Side-chain changes in a minibinder against a transcriptional regulator

The target is a transcriptional regulator, or possibly one domain of it: MTLSVSAWLQHKIDEYTFSVRDITVDFYLAQARLDRADCSLQQLRQFNDTCLDMAEVCQLNGDDQSYLHAMGKLHHRLVQEMGNSDRDRLFRIQAYQLARLSLTRLCHQLAMIGEWDKATALQSEFMRHAGWIF

The starting minibinder is: SRLSPRSRAVARELLREYYAARLGIPAEEYPIDDEEVEELLEEDDEPARAVRGFLEALESGDPQALMRFFFQ

Modelled complex:
């Protein structure tokens, strides 16, 4: 059992290391593409997906703080993009829709850890922000 | 070449995005071959420094170094 436990633990460490490595490469490329003025809707969705992948890795490893940080990073960038006047209308609408989805995940996690006041404040802040942009 | 094939592919894509943006053209229209990747990474400019920094984290195998790039 001791050797099995040690081998099992090393396998979990290797899985985590590979996941973080692959996701971080995808994220850095997706971020570089999103930073371009000619970023496509597909590339915006790819950025969203890489952030969700990192958040999932954090969640599966029990790291709630990093999960909230990853979801916060995603939500913050999507809110910036929904108000980015350099983007066309369809792009900004997609960013808004993705920002709503990221907000739902953030609020759900905050509720799960008992931070109801923060979840309510975040939702109210988003609604005010979205209202003045659209 | 000192770079693993994966690291070279990552570097090529990042350099393409950064330098194509400076030229105002789509990244897929900025060709970079294997020799150019190595030459561009030796440049003393901001794109090359940024990519070299990320590649160091990537080659280290340390997930914490990579997560710091994610959370910057």
């Amino acid at each position: 059992m001791t050797l099995s436990v040690s081998a099992w633990l090393q396998h979990k460490i290797d899985e985590y290391t590979f996941s973080v490595r692959d996701i971080t490469v995808d994220f850095y490329l997706a971020q570089a593409r999103l930073d371009r003025a000619d970023c496509s809707l597909q590339q915006l969705r790819q950025f969203n997906d890489t952030c969700l992948d990192m958040a999932e890795v954090c969640q599966l490893n029990g790291d709630d703080q990093s999960y909230l940080h990853a979801m916060g990073k995603l939500h913050h960038r999507l809110v910036q993009e929904m108000g980015n006047s350099d983007r066309d209308r369809l792009f900004r609408i997609q960013a808004y829709q993705l920002a709503r989805l990221s907000l739902t995940r953030l609020c759900h996690q905050l509720a799960m850890i008992g931070e109801w006041d923060k979840a309510t404040a975040l939702q109210s802040e988003f609604m005010r922000h979205a209202g003045w942009i659209f | 070449s000192r770079l693993s094939p994966r690291s070279r592919a990552v570097a090529r894509e990042l350099l393409r995005e950064y330098y194509a943006a400076r030229l105002g053209i789509p990244a897929e229209e900025y060709p970079i071959d294997d020799e150019e990747v190595e030459e561009l990474l030796e440049e003393d400019d901001e794109p090359a420094r940024a990519v070299r920094g990320f590649l160091e984290a990537l080659e280290s195998g340390d997930p914490q170094a990579l997560m710091r790039f994610f959370f910057q």

All structures and effects on binding described here are computed predictions, not measurements.

Step 1. The starting design, the first incumbent, receives glutamine in place of Leu14, a helix 1 residue that rests against the target's Tyr28 and Leu29. With this change, predicted affinity decreases. The variant has no reliable docked position, probably because a polar amide is a poor partner for these nonpolar surfaces. Leu14 stays.

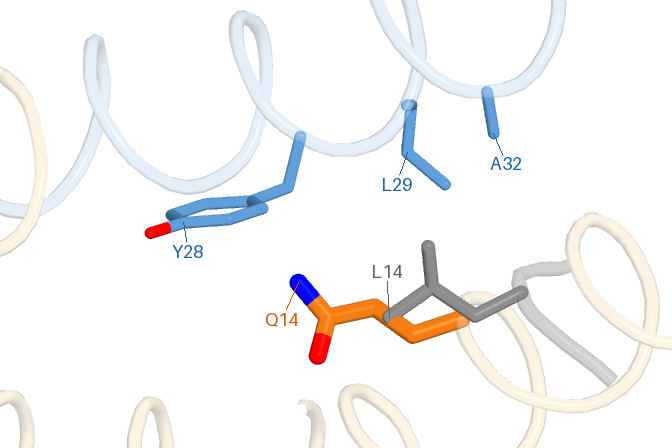
Glutamine (orange) in place of Leu14 (gray), with target Tyr28, Leu29 and Ala32 in blue. Here and below, any dashes link polar atoms that lie close in one sampled model; a bond that most other predictions lack is treated as absent in the text.

Step 2. Tryptophan goes in place of Pro63, which lies in helix 4 against target Tyr16, Thr17 and Val20. The change is predicted to hurt binding, so proline remains. The complex can no longer be modelled with confidence; a site that accommodates proline's compact ring may lack room for an indole.

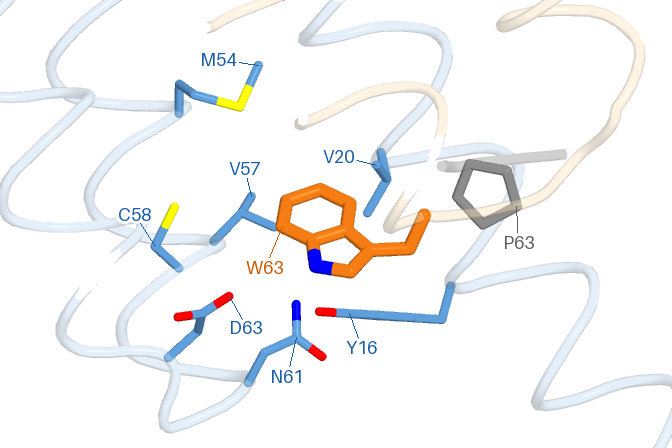
Tryptophan in place of Pro63, with target residues including Tyr16, Val20, Met54 and Cys58.

Step 3. Alanine in place of Leu66 shortens a helix 4 side chain that touches target Arg21 and Thr24. With alanine, the binder is expected to grip worse. No dependable binding geometry emerges, perhaps because a methyl group leaves a gap where leucine fills the interface. The incumbent stands.

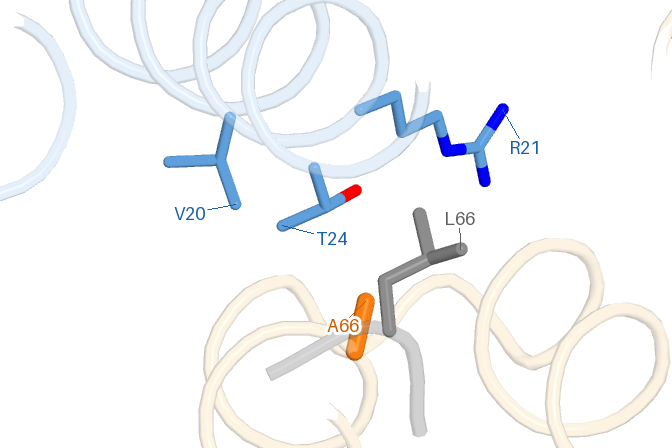
Alanine in place of Leu66, near target Val20, Arg21 and Thr24.

Step 4. Helix 4 next takes threonine in place of Met67, a contact of target Val20. Computed affinity falls, and methionine is retained. The binder's placement becomes uncertain. Threonine is shorter, more polar and less suited to a helix, and any of these properties could contribute.

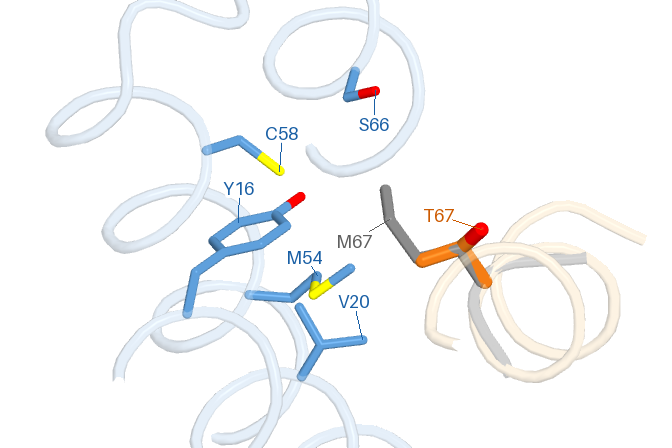
Threonine in place of Met67, with target residues including Val20, Met54 and Cys58.

Step 5. Serine goes in place of Ala50, a helix 3 residue that only grazes target Tyr28. The change greatly helps predicted binding, and this variant becomes the incumbent. The new hydroxyl forms a hydrogen bond with Tyr28, which suggests that serine turns a marginal contact into a specific one while adding little bulk.

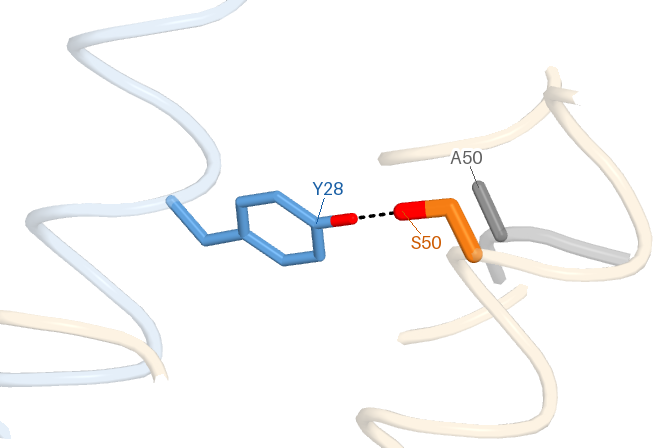
Serine in place of Ala50, beside target Tyr28.

Step 6. Valine in place of Pro26 alters a loop residue in faint contact with target Arg36. With valine, the modelled grip is weaker, so proline stays. Valine merely brushes target Arg36 and Asp38, and binder Arg6 stops packing against target Arg21. Proline's value may lie in restraining the loop backbone.

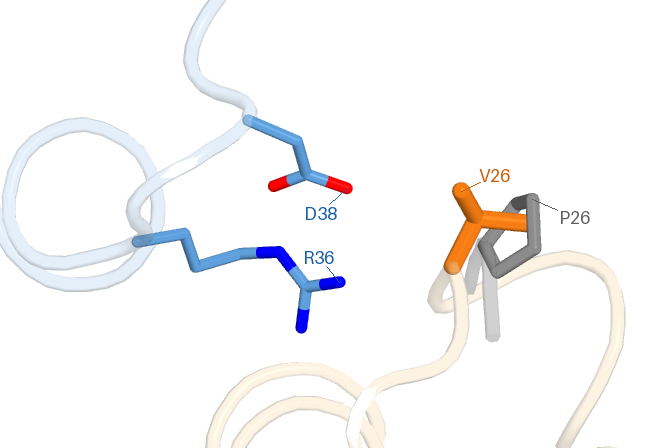
Valine in place of Pro26, near target Arg36 and Asp38.

Step 7. Aspartate goes in place of Glu17 in helix 1. The glutamate lies against target Ala32 and Arg33, forms a salt bridge with Arg33 and has a backbone hydrogen bond with Arg36. Predicted affinity drops sharply, and the incumbent holds. No trustworthy complex results. Since the charge is unchanged, the likely causes are aspartate's shorter reach and weaker helix propensity.

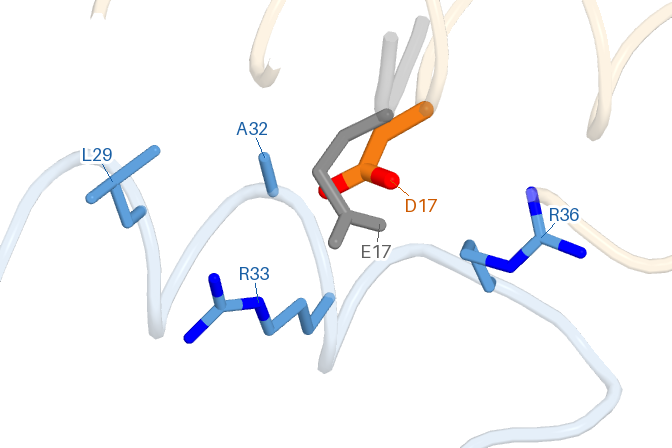
Aspartate in place of Glu17, with target Leu29, Ala32, Arg33 and Arg36.

Step 8. Glutamate in place of Arg6 reverses a charge in helix 1. The arginine forms a salt bridge with target Asp22 but also lies against the positively charged target Arg21. The change is neutral for predicted binding and is not kept. Glutamate only skims Arg21, so losing an attraction and a repulsion together may leave the balance unaltered.

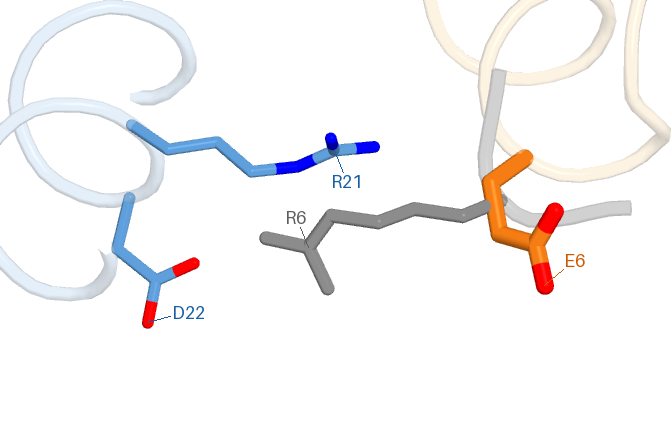
Glutamate in place of Arg6, near target Arg21 and Asp22.

Step 9. Isoleucine goes in place of Glu17, the residue that contacts target Ala32 and Arg36 and pairs with the charge of Arg33. With isoleucine, the binder is predicted to grip better and becomes the incumbent. Ile17 packs against all three residues and keeps the backbone hydrogen bond to Arg36, while binder Glu13 now bridges to Arg33. Arginine has a hydrocarbon stem, so the gain plausibly comes from added nonpolar contact while a neighbour takes over the charge pairing.

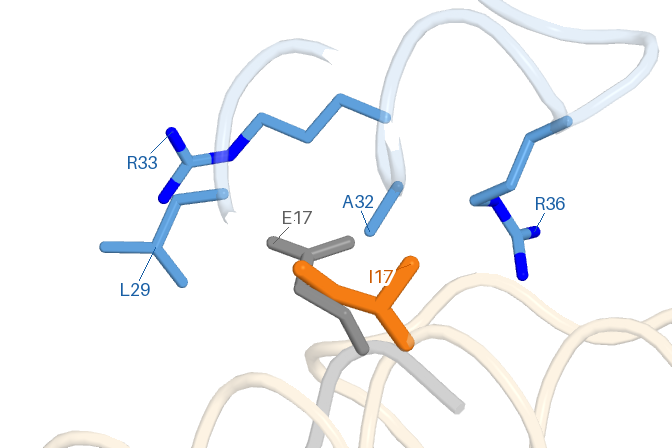
Isoleucine in place of Glu17, with target Leu29, Ala32, Arg33 and Arg36.

Step 10. Tyrosine is tried in place of Arg6, which in this incumbent sits near the like charge of target Arg21. Affinity is expected to stay put, and arginine remains. The ring lies against target Arg21 and Val25, and binder Gln64 gains a hydrogen bond to target Tyr16. These contacts do not explain the lack of benefit.

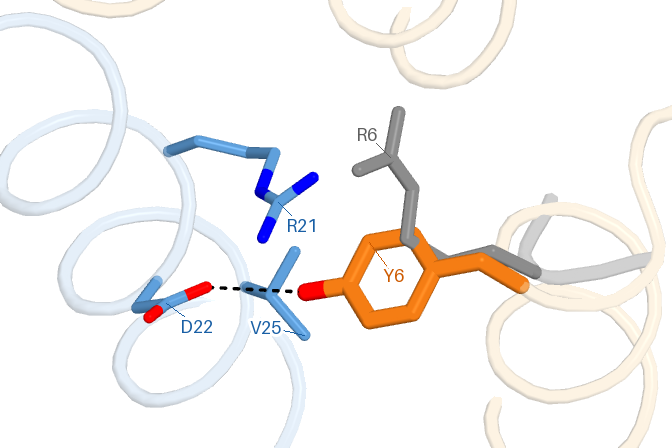
Tyrosine in place of Arg6, near target Arg21, Asp22 and Val25.

Step 11. Methionine in place of Val10 lengthens a helix 1 side chain that touches target Val25. The change hurts computed binding and is dropped. Methionine reaches target Leu29 as well as Val25, but packing is lost between binder Ile17 and target Arg33, and between binder Ala21 and target Arg36. The longer side chain may nudge the rest of the helix out of position.

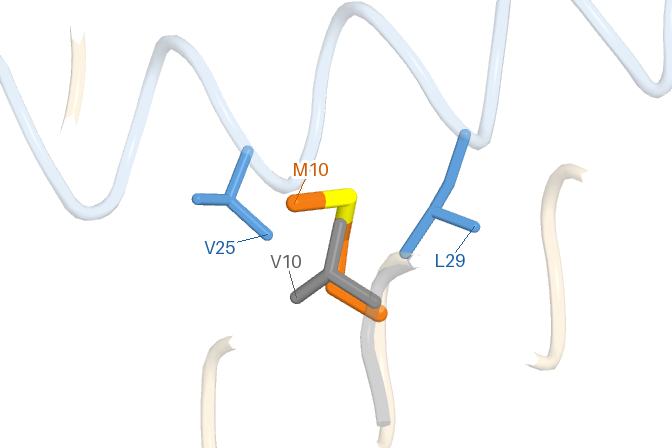
Methionine in place of Val10, beside target Val25 and Leu29.

Step 12. Alanine goes in place of Gly53, a helix 3 residue with no consistent target contact. With alanine, the predicted grip is about the same, so the incumbent stands. Alanine makes no lasting contact either, which probably accounts for the indifference.

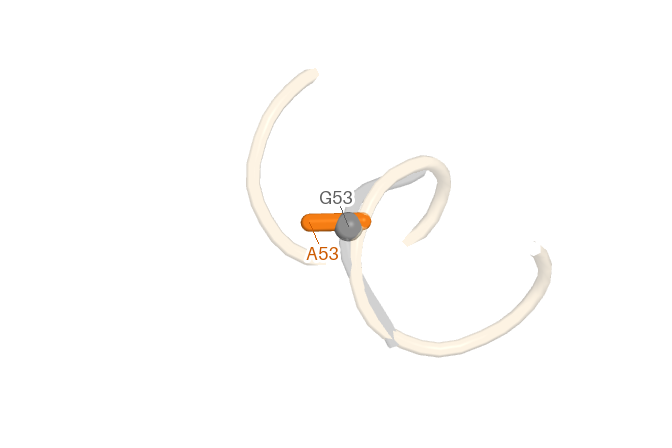
Alanine in place of Gly53, with no target residue near enough to be drawn.

Step 13. Glycine in place of Ala21 trims a helix 1 residue that rests on target Arg36. Modelled affinity is essentially unchanged, and alanine is kept. Glycine retains only a glancing contact with Arg36, suggesting that the methyl group contributes little.

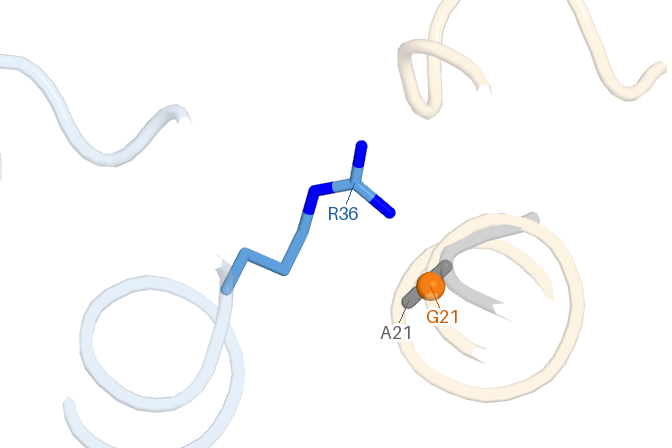
Glycine in place of Ala21, beside target Arg36.

Step 14. Phenylalanine in place of Ala21 brings a large ring to the same contact with target Arg36. The change is predicted to hurt binding, and alanine again stays. Phenylalanine also lies against Arg36 but gains no other partner. Given that glycine is tolerated, the position probably has limited room.

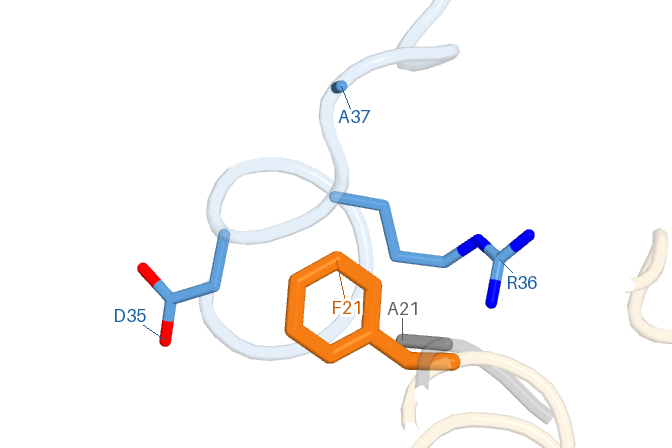
Phenylalanine in place of Ala21, near target Asp35, Arg36 and Ala37.

Step 15. Tryptophan goes in place of Phe69, which meets target Tyr28 from helix 4. With tryptophan, the binder is expected to grip better, making it the new incumbent. The indole spans target Phe27 and Tyr28, and this wider aromatic contact is a likely source of the gain. Elsewhere, binder Tyr18 gains packing against target Asp35, and binder Gln64 a hydrogen bond to target Tyr16. In exchange, binder Glu13 loses its salt bridge, Ser50 its hydrogen bond and Phe70 its contact with target Cys51.

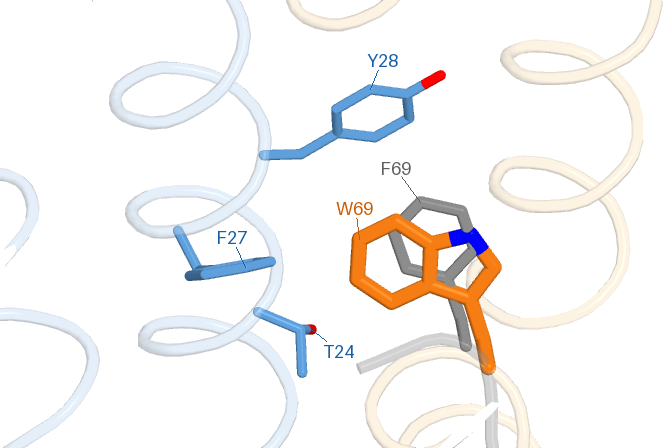
Tryptophan in place of Phe69, with target Thr24, Phe27 and Tyr28.

Step 16. Arginine goes in place of Ile17, which packs against target Ala32, Arg33 and Arg36. Predicted affinity decreases greatly, so isoleucine remains. Arginine forms a salt bridge with target Asp35, but the binder shifts: its Glu13 and Leu14 leave target Leu29, and its Tyr18 loses a hydrogen bond to Asp35. Repulsion from the target's Arg33 and Arg36 may drive the movement.

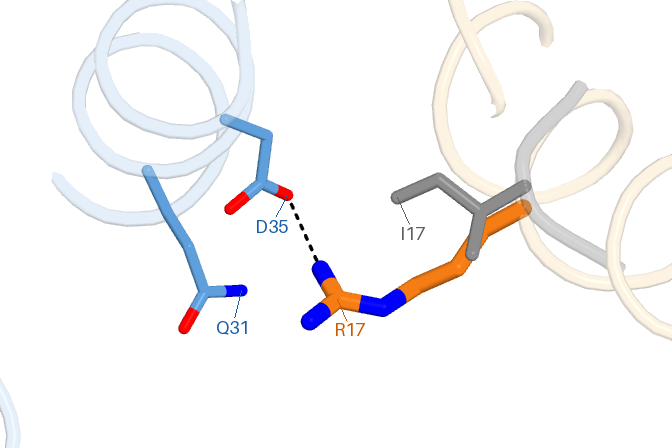
Arginine in place of Ile17, near target Gln31 and Asp35, with the old binder laid onto the new pose.

Step 17. Valine in place of Phe71 removes a helix 4 ring that touches target Ser66, His69 and Ala70. The change is neutral for computed binding and is not adopted. Valine keeps only the His69 contact, but binder Met67 reaches target Cys58 and binder Gln72 makes a backbone hydrogen bond with target Lys73, which may compensate.

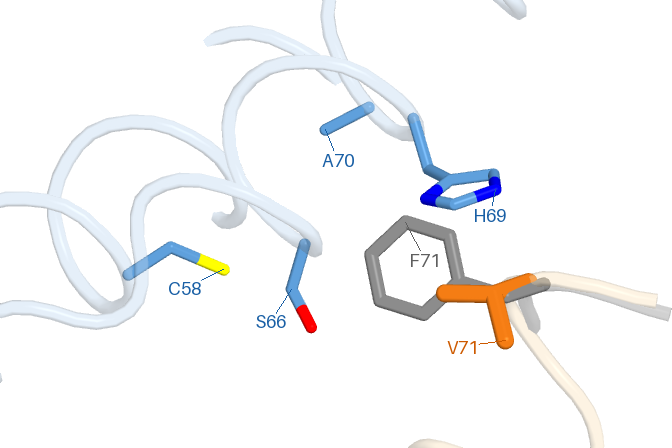
Valine in place of Phe71, with target Cys58, Ser66, His69 and Ala70.

Step 18. Glutamate is tried again in place of Arg6, now alongside Ile17 and Trp69. Here the arginine lies against target Arg21 and pairs with Asp22. With glutamate, the predicted grip is about the same, and the incumbent holds. Glutamate sits close to the negative Asp22, so either charge at this position apparently meets a repelling neighbour.

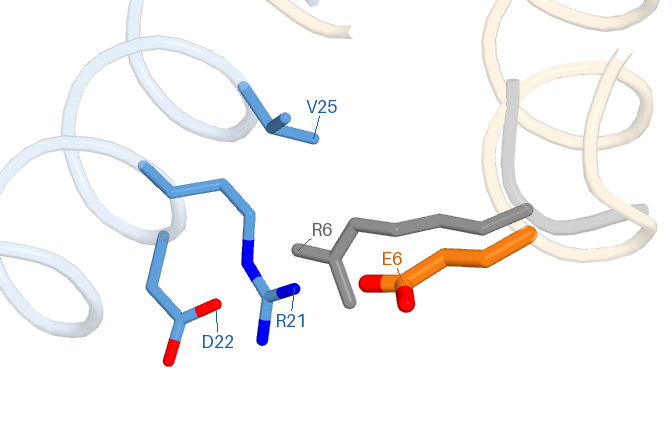
Glutamate in place of Arg6, near target Arg21, Asp22 and Val25.

The best design of the series carries serine in place of Ala50, isoleucine in place of Glu17 and tryptophan in place of Phe69. Its interface is modelled with confidence, and it is predicted to bind far better than the starting design.

Its sequence is: SRLSPRSRAVARELLRIYYAARLGIPAEEYPIDDEEVEELLEEDDEPARSVRGFLEALESGDPQALMRWFFQ

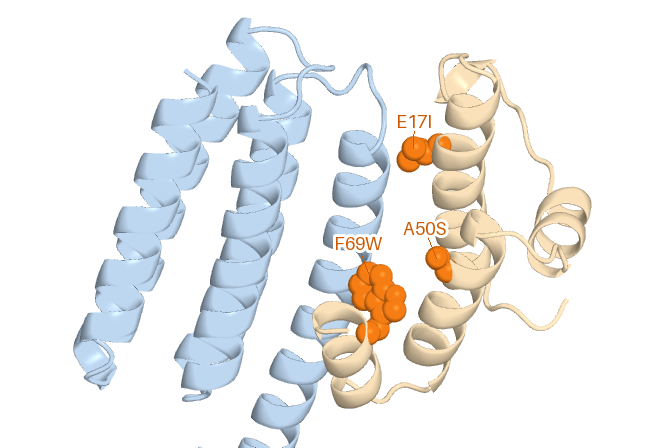
The final complex, with the target pale blue, the binder pale orange and the side chains that differ from the start as orange spheres.

The predictions favor a binder that lays largely nonpolar side chains along the target surface from Tyr16 to Arg36. Binder Leu14, Pro63, Leu66 and Met67 each fare better than the one alternative tried, suggesting a need for hydrophobic residues of fitting size. Binder Phe54, Leu58 and Phe70 also line the interface, though they are not varied.

At binder position 17, the predictions prefer isoleucine to glutamate and strongly disfavor aspartate and arginine. Position 69 benefits from a broad aromatic ring across target Phe27 and Tyr28. Position 50 favors serine over alanine, although its hydrogen bond is absent from the final model and so may not be the whole explanation.

Binder positions 6, 53 and 71 tolerate the changes tried without improving, whereas extra bulk at positions 10, 21 and 63 and the loss of the loop's Pro26 are best avoided. In these models, a new contact is a poor bargain when it dislodges helix 1 packing against target Leu29, Arg33 and Arg36.